# Reading a Nanobody Interface, Mutation by Mutation

Target, SCP2 domain-containing protein (possibly one domain of it): MAVSSPKEFMETVLPGKLLPEKLAGLDLTLQFSITGEKGGEWVLIIKDNKAEIKAGTVENPKITLKMKDEDYLKLVNGELSGQKAFMSGKLKFKGDMNTGIKLQKLGII

Starting nanobody (VHH), our first parent, numbered sequentially along its chain: EVQLVESGGGTVQPGGSLRLSCEVSGTDIIILVMGWDRQAPGKQRELVATIASSGSTNYADSVKGRFAISRDKDKNTVYLEMNNLKPEDTAVYYCDVNTLLITRGELDSSWGQGTQVTVSS

Predicted complex (target, then binder):
Amino acid sequence: MAVSSPKEFMETVLPGKLLPEKLAGLDLTLQFSITGEKGGEWVLIIKDNKAEIKAGTVENPKITLKMKDEDYLKLVNGELSGQKAFMSGKLKFKGDMNTGIKLQKLGII
Amino acid sequence: EVQLVESGGGTVQPGGSLRLSCEVSGTDIIILVMGWDRQAPGKQRELVATIASSGSTNYADSVKGRFAISRDKDKNTVYLEMNNLKPEDTAVYYCDVNTLLITRGELDSSWGQGTQVTVSS
């Protein structure tokens, strides 16, 4: 399933990927900062086996992710791996490595 | 903690050259990729060039053939040689780095405070 914008992914696709049984052990706030014409700011909050995603910013998120809109679309459409993106500088990320792997398995990065 | 110090910015005429440098320091870090971003007034930050620990380089299309990135492996220092500078290259240039913080098991992306490059006649 190919998405055409970060907004479409964050608001219509990603919520369906965040099933309660897959969220066990996650307690985090992830700030997405997507640059470019189709970019924006979104926050993913996972707590108590529930997830919420909303537009905006928060202070001191546990994890941050920054990418250009075109690269983020490649990432979520499976055309660019998270590891390759980080090793080439296209993905800026701050956070625990094991949590990053779990987020990748969930299809978030 | 990772610290980055940029230098080498300044004002030049169109067609001129500048060499930026950035020294990266920190304890218990593995530097995975070093690079340069830039941000012009009123614009979003954009990637200019990267160099991986393997030596592989990448450039934004707008600077290919004019800019060259290199690193000094002995000093964790990255350089950006900028030639044939144009007014559109005017921006604050940020050294950036993606690292692994060994003892914390964390990935980190950090930037310096930036150095101004101005290209004007």
């Amino acid at each position: 399933m190919a998405v055409s914008s970060p907004k479409e992914f964050m608001e219509t696709v990603l919520p369906g990927k965040l099933l309660p049984e897959k969220l066990a052990g996650l307690d985090l706030t992830l700030q997405f900062s997507i640059t470019g014409e189709k970019g924006g700011e979104w926050v993913l909050i996972i707590k108590d086996n529930k997830a919420e995603i909303k537009a905006g910013t928060v202070e001191n998120p546990k994890i941050t992710l920054k990418m250009k809109d075109e690269d983020y679309l490649k990432l979520v459409n499976g055309e660019l791996s998270g590891q390759k993106a980080f090793m080439s500088g296209k993905l800026k990320f701050k956070g625990d490595m094991n949590t990053g792997i779990k987020l990748q398995k969930l299809g978030i990065i | 903690e990772v610290q980055l110090v940029e230098s080498g910015g300044g004002t030049v005429q169109p067609g001129g050259s500048l060499r930026l440098s950035c020294e990266v320091s920190g304890t218990d870090i593995i530097i995975l990729v070093m690079g340069w971003d830039r941000q012009a007034p009123g614009k979003q930050r954009e990637l200019v060039a990267t160099i991986a620990s393997s030596g592989s380089t990448n450039y934004a299309d707008s600077v290919k053939g004019r800019f060259a990135i290199s690193r000094d492996k002995d000093k964790n220092t990255v350089y950006l040689e900028m030639n044939n500078l144009k007014p559109e290259d005017t921006a604050v240039y940020y050294c950036d780095v993606n690292t692994l913080l060994i003892t914390r098991g964390e990935l980190d992306s950090s930037w310096g405070q930036g150095t101004q490059v101005t290209v004007s006649s």

Every structure here is computed, and every change in binding is a prediction, not a measurement.

## Round 1: Asn98Met, Glu106Asn

Both mutations fall in CDR3. In the parent, the Asn98 side chain hydrogen-bonds to the backbone of the target's Phe86 and Leu91 and rests against Phe86, while Glu106 lies against the target's Gly95. If this binder is edited by Asn98Met and Glu106Asn, it is predicted to bind the target much less strongly. The parent stays. The variant's modelled pose is too uncertain to give new contacts. One likely factor is that methionine, being nonpolar, can't replace asparagine's side-chain hydrogen bonds.

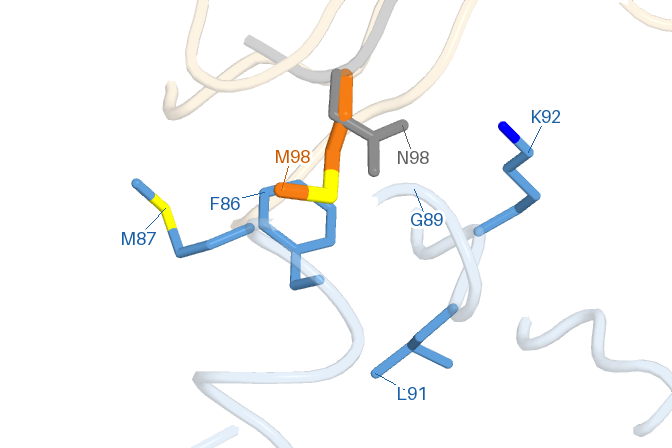
Close-up of Asn98Met, laid onto the earlier design's pose, with the old side chain gray, the new one orange and target residues including Phe86, Leu91 and Lys92 blue. Each close-up shows one of several predicted models, with close polar atoms joined by dashes; the description keeps to bonds found in a majority of the models.

## Round 2: Glu106Tyr, Leu107Phe, Asp108Glu, Ser109Trp

Four neighbouring CDR3 residues change together. Glu106 touches the target's Gly95; Leu107 sits against Phe86, Phe93 and Met97 and pairs with Gly95 backbone to backbone; Asp108 forms a salt bridge with Lys94; Ser109 contacts Lys92 and hydrogen-bonds to Phe93. In our computational screen, this set is predicted to weaken binding greatly, so the parent stays. Phe107 and Glu108 keep their predecessors' contacts, and Tyr106 and Trp109 add some, but Asn98 loses its contacts with Phe86. Perhaps the bulky aromatics disturb their surroundings; the four effects can't be separated.

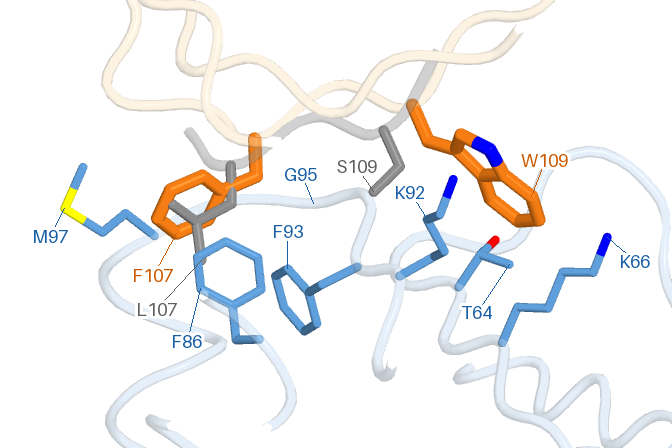
Close-up of Leu107Phe and Ser109Trp, with the target's Phe86, Lys92, Phe93 and Met97 among the residues drawn.

## Round 3: Ile30Arg, Thr99Val

Ile30, in CDR1, has no steady contact with the target. Thr99, in CDR3, only grazes the target's Phe86. The variant with Ile30Arg and Thr99Val, set against the running best, is a stronger binder of the target by prediction, and it becomes the new parent. Arg30 still makes no steady contact, and Val99 meets Phe86 as lightly as threonine did. The contacts therefore don't explain the gain, nor do they show which mutation matters.

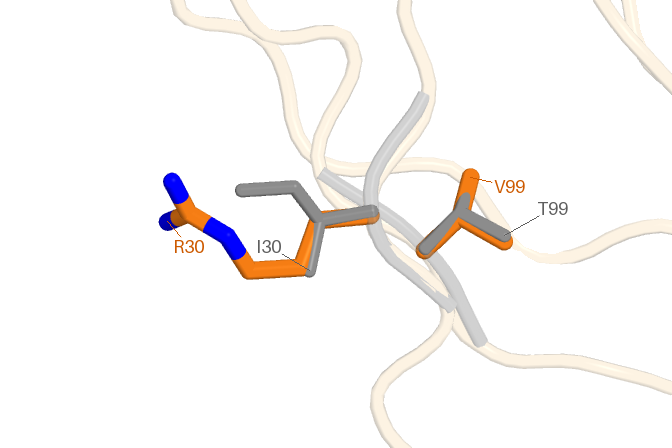
Close-up of Thr99Val and Ile30Arg, with no target residue close enough to be drawn.

## Round 4: Leu32Phe, Gly105Lys

Leu32, in CDR1, lies against the target's Phe86 and Met87. Gly105, in CDR3, shares a backbone-to-backbone hydrogen bond with the target's Met97. Summary for Leu32Phe with Gly105Lys: a large predicted setback, and the parent stays. The model doesn't place this variant reliably, so its contacts can't be compared. Lysine brings bulk and charge where glycine had no side chain, which may be part of the problem in this background, but the pair leaves the cause open.

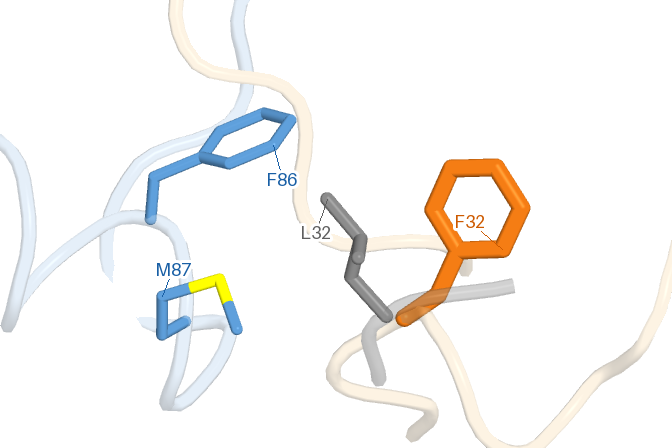
Close-up of Leu32Phe, laid onto the earlier design's pose, with the target's Phe86 and Met87.

## Round 5: Ser56Ile, Gly105Lys

Gly105Lys returns, now beside Ser56Ile in CDR2. Ser56 has no steady target contact; Gly105 still pairs with the target's Met97 through its backbone. With these two mutations, the predicted hold of the binder on the target loosens greatly, and the parent is kept. Again the model settles on no dependable pose. Isoleucine swaps a small polar side chain for a greasy one, a possible cost away from the contact surface, but neither mutation can be blamed alone.

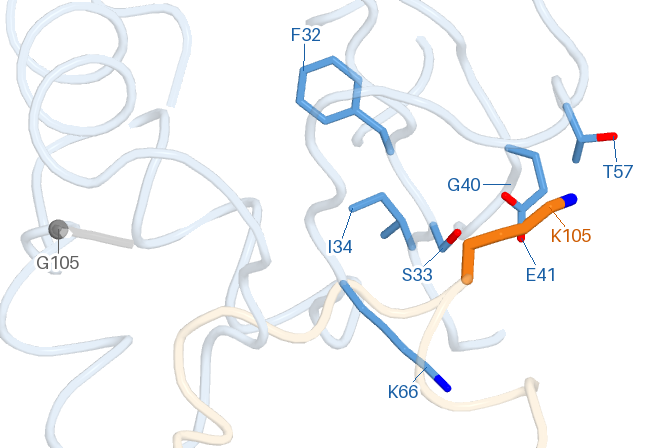
Close-up of Gly105Lys, laid onto the earlier design's pose, with target residues including Phe32, Glu41 and Lys66.

## Round 6: Asp28Gly, Leu32Phe

Both mutations are in CDR1. Asp28 makes no steady contact, while Leu32 covers the target's Phe86 and Met87. If this binder is edited by Asp28Gly and Leu32Phe, it is predicted to bind the target more strongly. This variant becomes the parent. Phe32 keeps both of leucine's contacts, and its aromatic ring plausibly suits the nonpolar pair of Phe86 and Met87. Gly28 still touches nothing steadily, though its share in the gain can't be excluded.

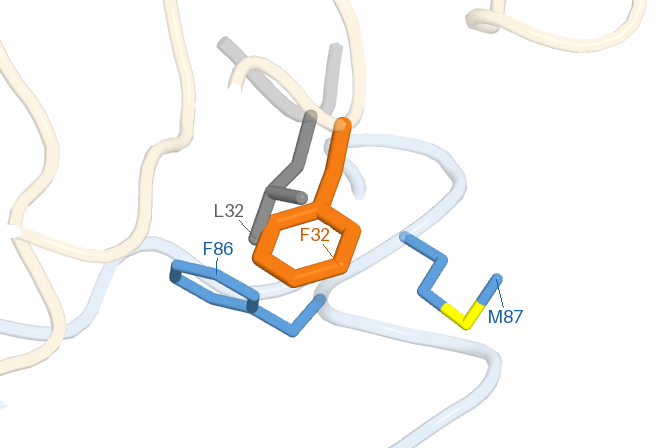
Close-up of Leu32Phe, with the target's Phe86 and Met87.

## Round 7: Phe32Val, Asn98Arg, Leu107Ala, Asp108Glu

Phe32 covers the target's Phe86 and Met87; in CDR3, Asn98 hydrogen-bonds to the backbone of Phe86 and Leu91, Leu107 sits among Phe86, Phe93 and Met97, and Asp108 pairs with Lys94. In our computational screen, changing all four is predicted to weaken binding greatly. The parent stays. No trustworthy pose emerges. Valine and alanine are both smaller than the residues they replace, so lost nonpolar contact is a reasonable suspicion, though four simultaneous changes hide the main culprit.

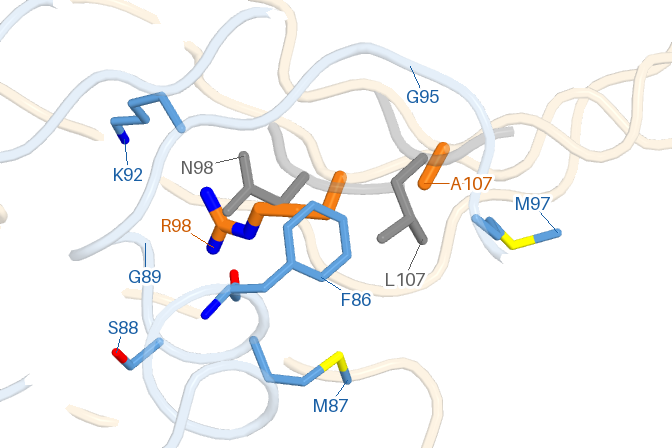
Close-up of Leu107Ala and Asn98Arg, with target residues including Phe86, Leu107's neighbour Gly95, Lys92 and Met97.

## Round 8: Asp96Glu, Asp108Leu

These CDR3 aspartates each form a salt bridge with a target lysine: Asp96 with Lys92, Asp108 with Lys94. The variant with Asp96Glu and Asp108Leu, set against the running best, is predicted to be an equivalent binder of the target. The parent is retained. Glu96 preserves its salt bridge, as its matching charge would suggest. Leu108 gives up the other but still lies against Lys94. Nearby, Trp111 gains contact with Lys92, while Ser109 loses a backbone hydrogen bond to Lys94. These shifts may offset one another.

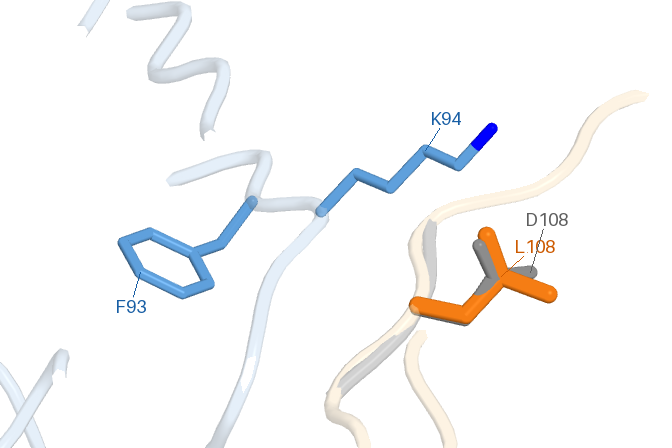
Close-up of Asp108Leu, with the target's Phe93 and Lys94.

## Round 9: Thr50Phe, Leu100Pro, Leu107Val, Asp108Glu

Thr50, in CDR2, and Leu100, in CDR3, make only marginal contact with the target's Ser88 and Met97. Leu107 is deeply engaged with Phe86, Phe93 and Met97, and Asp108 holds Lys94. Summary for the four mutations: a large predicted setback, with the parent unchanged. The modelled pose is too doubtful to interpret. Valine's smaller side chain may fill the Leu107 site less well, but the other three changes could contribute too.

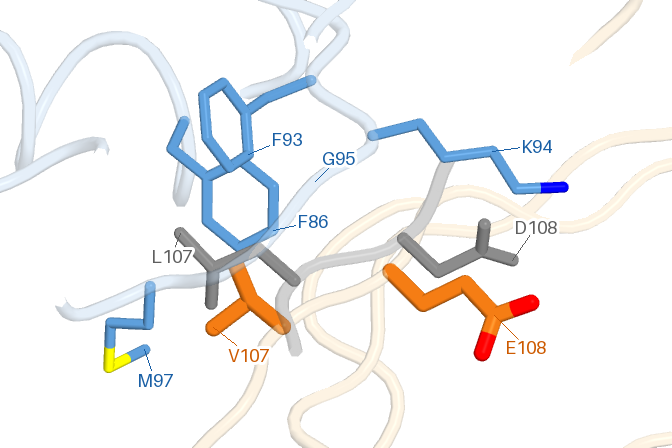
Close-up of Leu107Val and Asp108Glu, with the target's Phe86, Phe93, Lys94, Gly95 and Met97.

## Round 10: Thr50Phe, Gly105Pro

Thr50 brushes the target's Ser88, and Gly105 pairs with Met97 through its backbone. With Thr50Phe and Gly105Pro, the predicted hold of the binder on the target loosens greatly, so the parent stays. Yet Phe50 now reaches Lys92, and Pro105 keeps the Met97 hydrogen bond while adding side-chain contact. Elsewhere, framework residue Gln44 loses its contacts with Thr35 and Gly36, and Ser109 loses its backbone bond to Lys94. The added bulk may have cost these polar contacts.

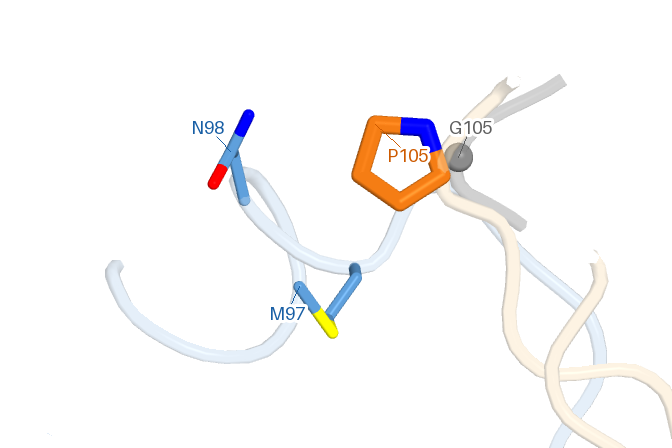
Close-up of Gly105Pro, with the target's Met97 and Asn98.

## Round 11: Asn98Ser, Val99Gln

Asn98 hydrogen-bonds to the backbone of the target's Phe86 and Leu91 and rests on Phe86; Val99 beside it barely meets Phe86. If this binder is edited by Asn98Ser and Val99Gln, it is predicted to bind the target less strongly. The parent stays. Ser98 still touches Phe86 but loses both hydrogen bonds, probably because its side chain is shorter. Gln99 is as marginal as valine was, and a new hydrogen bond from Ser110 to Lys94 doesn't make up the difference.

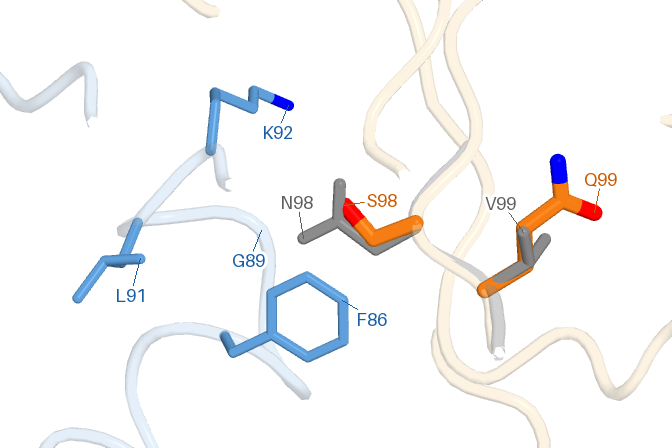
Close-up of Asn98Ser and Val99Gln, with the target's Phe86, Gly89, Leu91 and Lys92.

## Round 12: Phe32Leu, Val33Leu, Leu107Gln, Asp108Leu

In CDR1, Phe32 lies on the target's Phe86 and Met87, and Val33 on Met87 and Ser88. In CDR3, Leu107 contacts Phe86, Phe93 and Met97, and Asp108 bridges to Lys94. In our computational screen, this combination is predicted to weaken binding greatly, and the parent is kept. The new contacts can't be read with confidence. Glutamine puts a polar group into Leu107's nonpolar surroundings, a probable but unisolated cost.

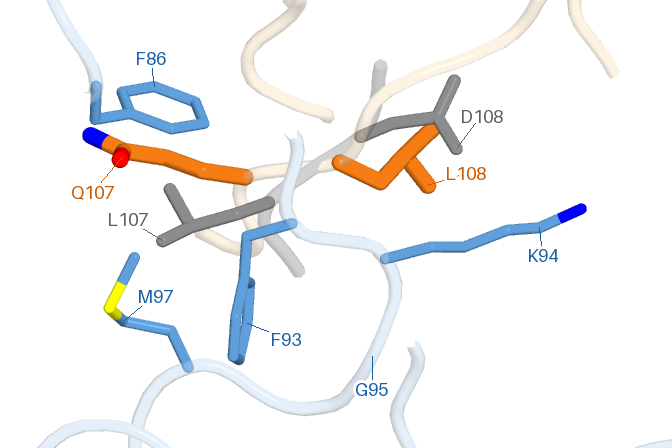
Close-up of Leu107Gln and Asp108Leu, with the target's Phe86, Phe93, Lys94, Gly95 and Met97.

## Round 13: Phe32Tyr, Leu107Lys

Phe32 and Leu107 both touch the target's Phe86; Leu107 also reaches Phe93 and Met97 and pairs with Gly95 through its backbone. The variant with Phe32Tyr and Leu107Lys, set against the running best, is predicted to be a much weaker binder of the target. The parent stays. Tyr32 keeps phenylalanine's contacts, whereas Lys107 loses Phe93 and the Gly95 hydrogen bond. A charged side chain likely fits poorly in this nonpolar cluster.

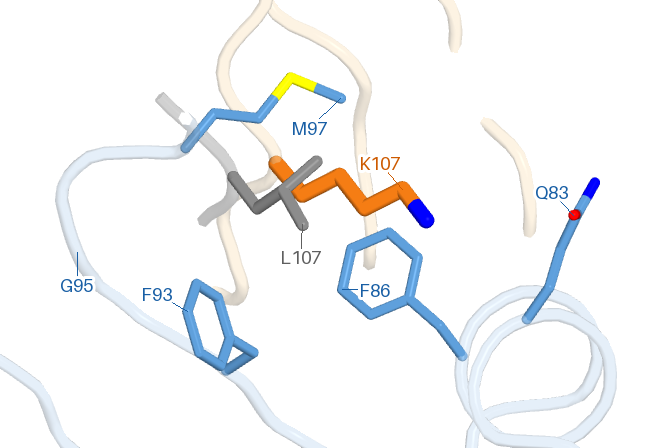
Close-up of Leu107Lys, with the target's Gln83, Phe86, Phe93, Gly95 and Met97.

## Round 14: Asp96Gln, Leu107Lys

Leu107Lys appears again, this time with a change at Asp96, whose salt bridge holds the target's Lys92. Summary for Asp96Gln with Leu107Lys: a large predicted setback, leaving the parent in place. The pose is unreliable. Glutamine has no negative charge to offer Lys92, and lysine again replaces a nonpolar side chain, so both mutations may contribute.

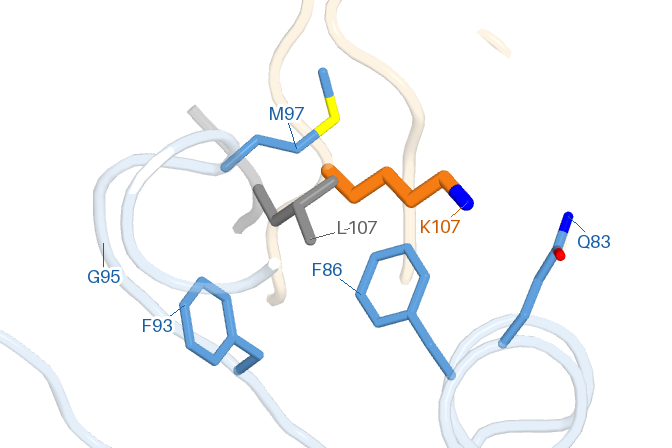
Close-up of Leu107Lys in this second pairing, with the target's Gln83, Phe86, Phe93, Gly95 and Met97.

## Round 15: Asn98Asp, Val99Gly

Asn98 again carries the hydrogen bonds to the backbone of the target's Phe86 and Leu91, with Val99 just grazing Phe86. With Asn98Asp and Val99Gly, the predicted hold of the binder on the target loosens greatly. The parent stays. No clear pose shows what replaces the old contacts. Aspartate is close to asparagine in size but charged, which may upset the hydrogen bonding; the loss of valine's side chain could also matter.

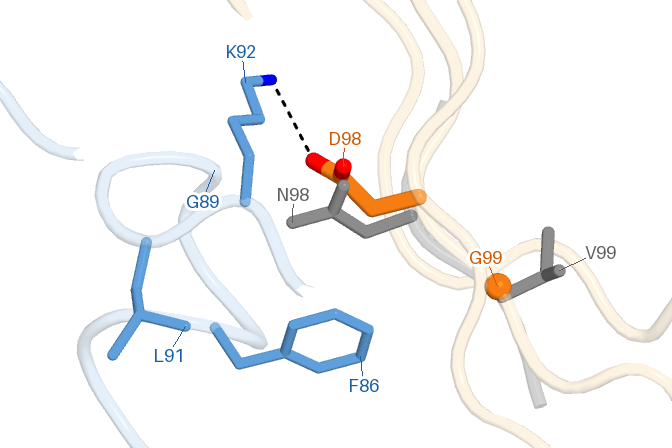
Close-up of Asn98Asp and Val99Gly, with the target's Phe86, Gly89, Leu91 and Lys92.

## Round 16: Phe32Val, Leu107Val

Two nonpolar residues shrink: Phe32, on the target's Phe86 and Met87, and Leu107, among Phe86, Phe93 and Met97. If this binder is edited by Phe32Val and Leu107Val, it is predicted to bind the target much less strongly, and the parent is kept. Val32 retains Met87 but loses Phe86. Val107 keeps every contact leucine had, including the backbone bond to Gly95. Reduced nonpolar bulk is the likely reason, shared between the two sites in unknown proportion.

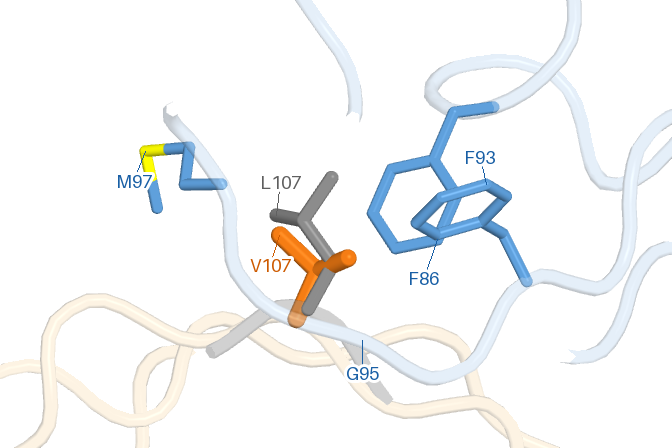
Close-up of Leu107Val, with the target's Phe86, Phe93, Gly95 and Met97.

## Round 17: Val99Gln, Ser109Asp

Val99 has only slight contact with the target's Phe86. Ser109 does far more: it touches Lys92, hydrogen-bonds to the backbone of Phe93 through both side chain and backbone, and adds a backbone bond to Lys94. In our computational screen, Val99Gln with Ser109Asp is predicted to weaken binding greatly. The parent stays. The new pose is unclear. Aspartate's charge might seem welcome near two lysines, but it may not replace serine's small, neutral fit.

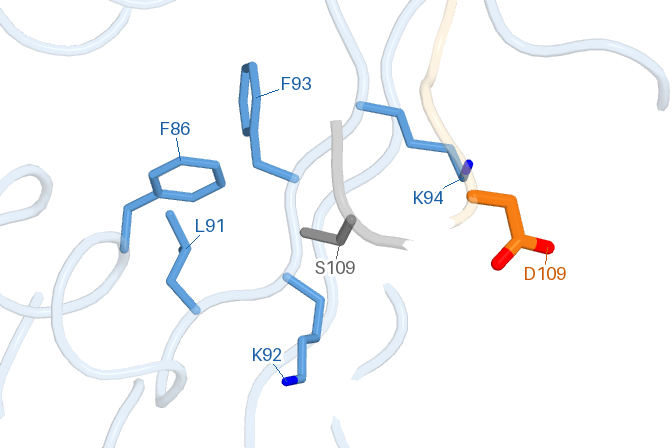
Close-up of Ser109Asp, laid onto the earlier design's pose, with the target's Phe86, Leu91, Lys92, Phe93 and Lys94.

## Round 18: Val33His, Asp96Trp, Asn98Leu, Glu106Asn

Val33 contacts the target's Met87 and Ser88, Asp96 bridges to Lys92, Asn98 hydrogen-bonds to the backbone of Phe86 and Leu91, and Glu106 lies against Gly95. The variant with all four mutations, set against the running best, is predicted to be a much weaker binder of the target. The parent stays, and the model gives no firm replacement contacts. Tryptophan lacks aspartate's charge and leucine lacks asparagine's polarity, two plausible losses among four changes.

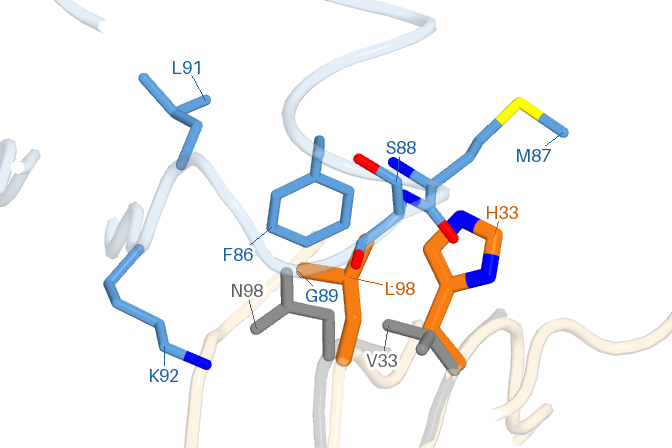
Close-up of Val33His and Asn98Leu, laid onto the earlier design's pose, with target residues including Phe86, Met87, Ser88 and Leu91.

## Round 19: Ser54Asp, Leu101Tyr, Thr103Arg, Gly105Lys

Ser54, in CDR2, and Leu101 and Thr103, in CDR3, have no steady target contact. Gly105 pairs with the target's Met97 through its backbone. Summary for the four mutations: a predicted improvement, and this variant is carried forward. Lys105 keeps the backbone bond and adds side-chain contact with Met97, while unchanged Val33 gains Gly89. The other three new residues still make no steady contact. Lysine's longer side chain may help here, but the gain belongs to the set.

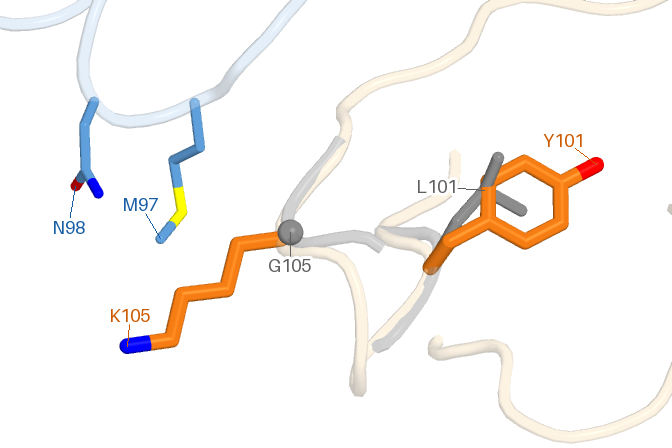
Close-up of Gly105Lys and Leu101Tyr, with the target's Met97 and Asn98.

## The final design

The Round 19 variant is the overall best, predicted to bind much more strongly than the starting nanobody. It carries Asp28Gly, Ile30Arg, Leu32Phe, Ser54Asp, Thr99Val, Leu101Tyr, Thr103Arg and Gly105Lys.

Final nanobody: EVQLVESGGGTVQPGGSLRLSCEVSGTGIRIFVMGWDRQAPGKQRELVATIASDGSTNYADSVKGRFAISRDKDKNTVYLEMNNLKPEDTAVYYCDVNVLYIRRKELDSSWGQGTQVTVSS

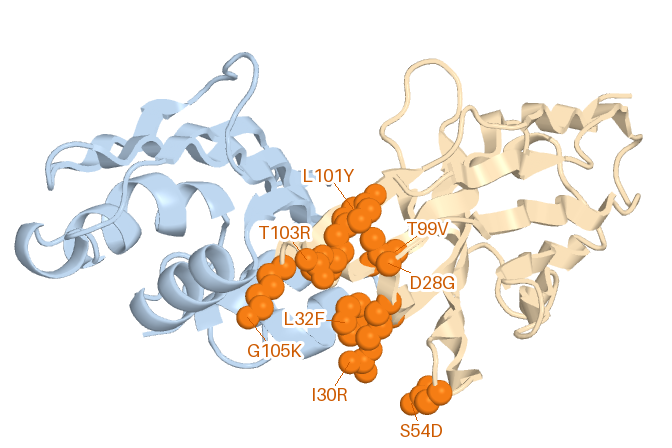
The whole final complex, with the target pale blue, the binder pale orange and the side chains that differ from the start shown as orange spheres.

## What this target wants from a binder

The predictions favor a nonpolar core facing the target's Phe86, Met87, Phe93 and Met97. At binder position 107, keep leucine: every replacement tried came in a much weaker set, whether larger, smaller, polar or charged. At 32, favor a large aromatic such as phenylalanine; valine appeared only in losing sets, and tyrosine's own effect remains unknown. Keep valine at 33, though its two replacements were never tested alone.

Around that core, polar groups need precise placement. Asparagine at 98 is favored for its side-chain hydrogen bonds to the backbone of Phe86 and Leu91; all five substitutes came in weaker sets. Small, neutral serine at 109 looks worth keeping too. At 96, favor a negative charge facing Lys92, since glutamate was tolerated. At 108, aspartate suits Lys94, but leucine in its place left predicted binding unchanged in one pair, so that salt bridge looks less essential.

Position 105 calls for caution: lysine featured in two much weaker sets and then in the final gain, so its value seems to depend on its companions. Finally, avoid reading contacts as a tally. Some variants gained contacts and were still predicted to bind worse, while some predicted gains came with mutations that touch nothing steadily.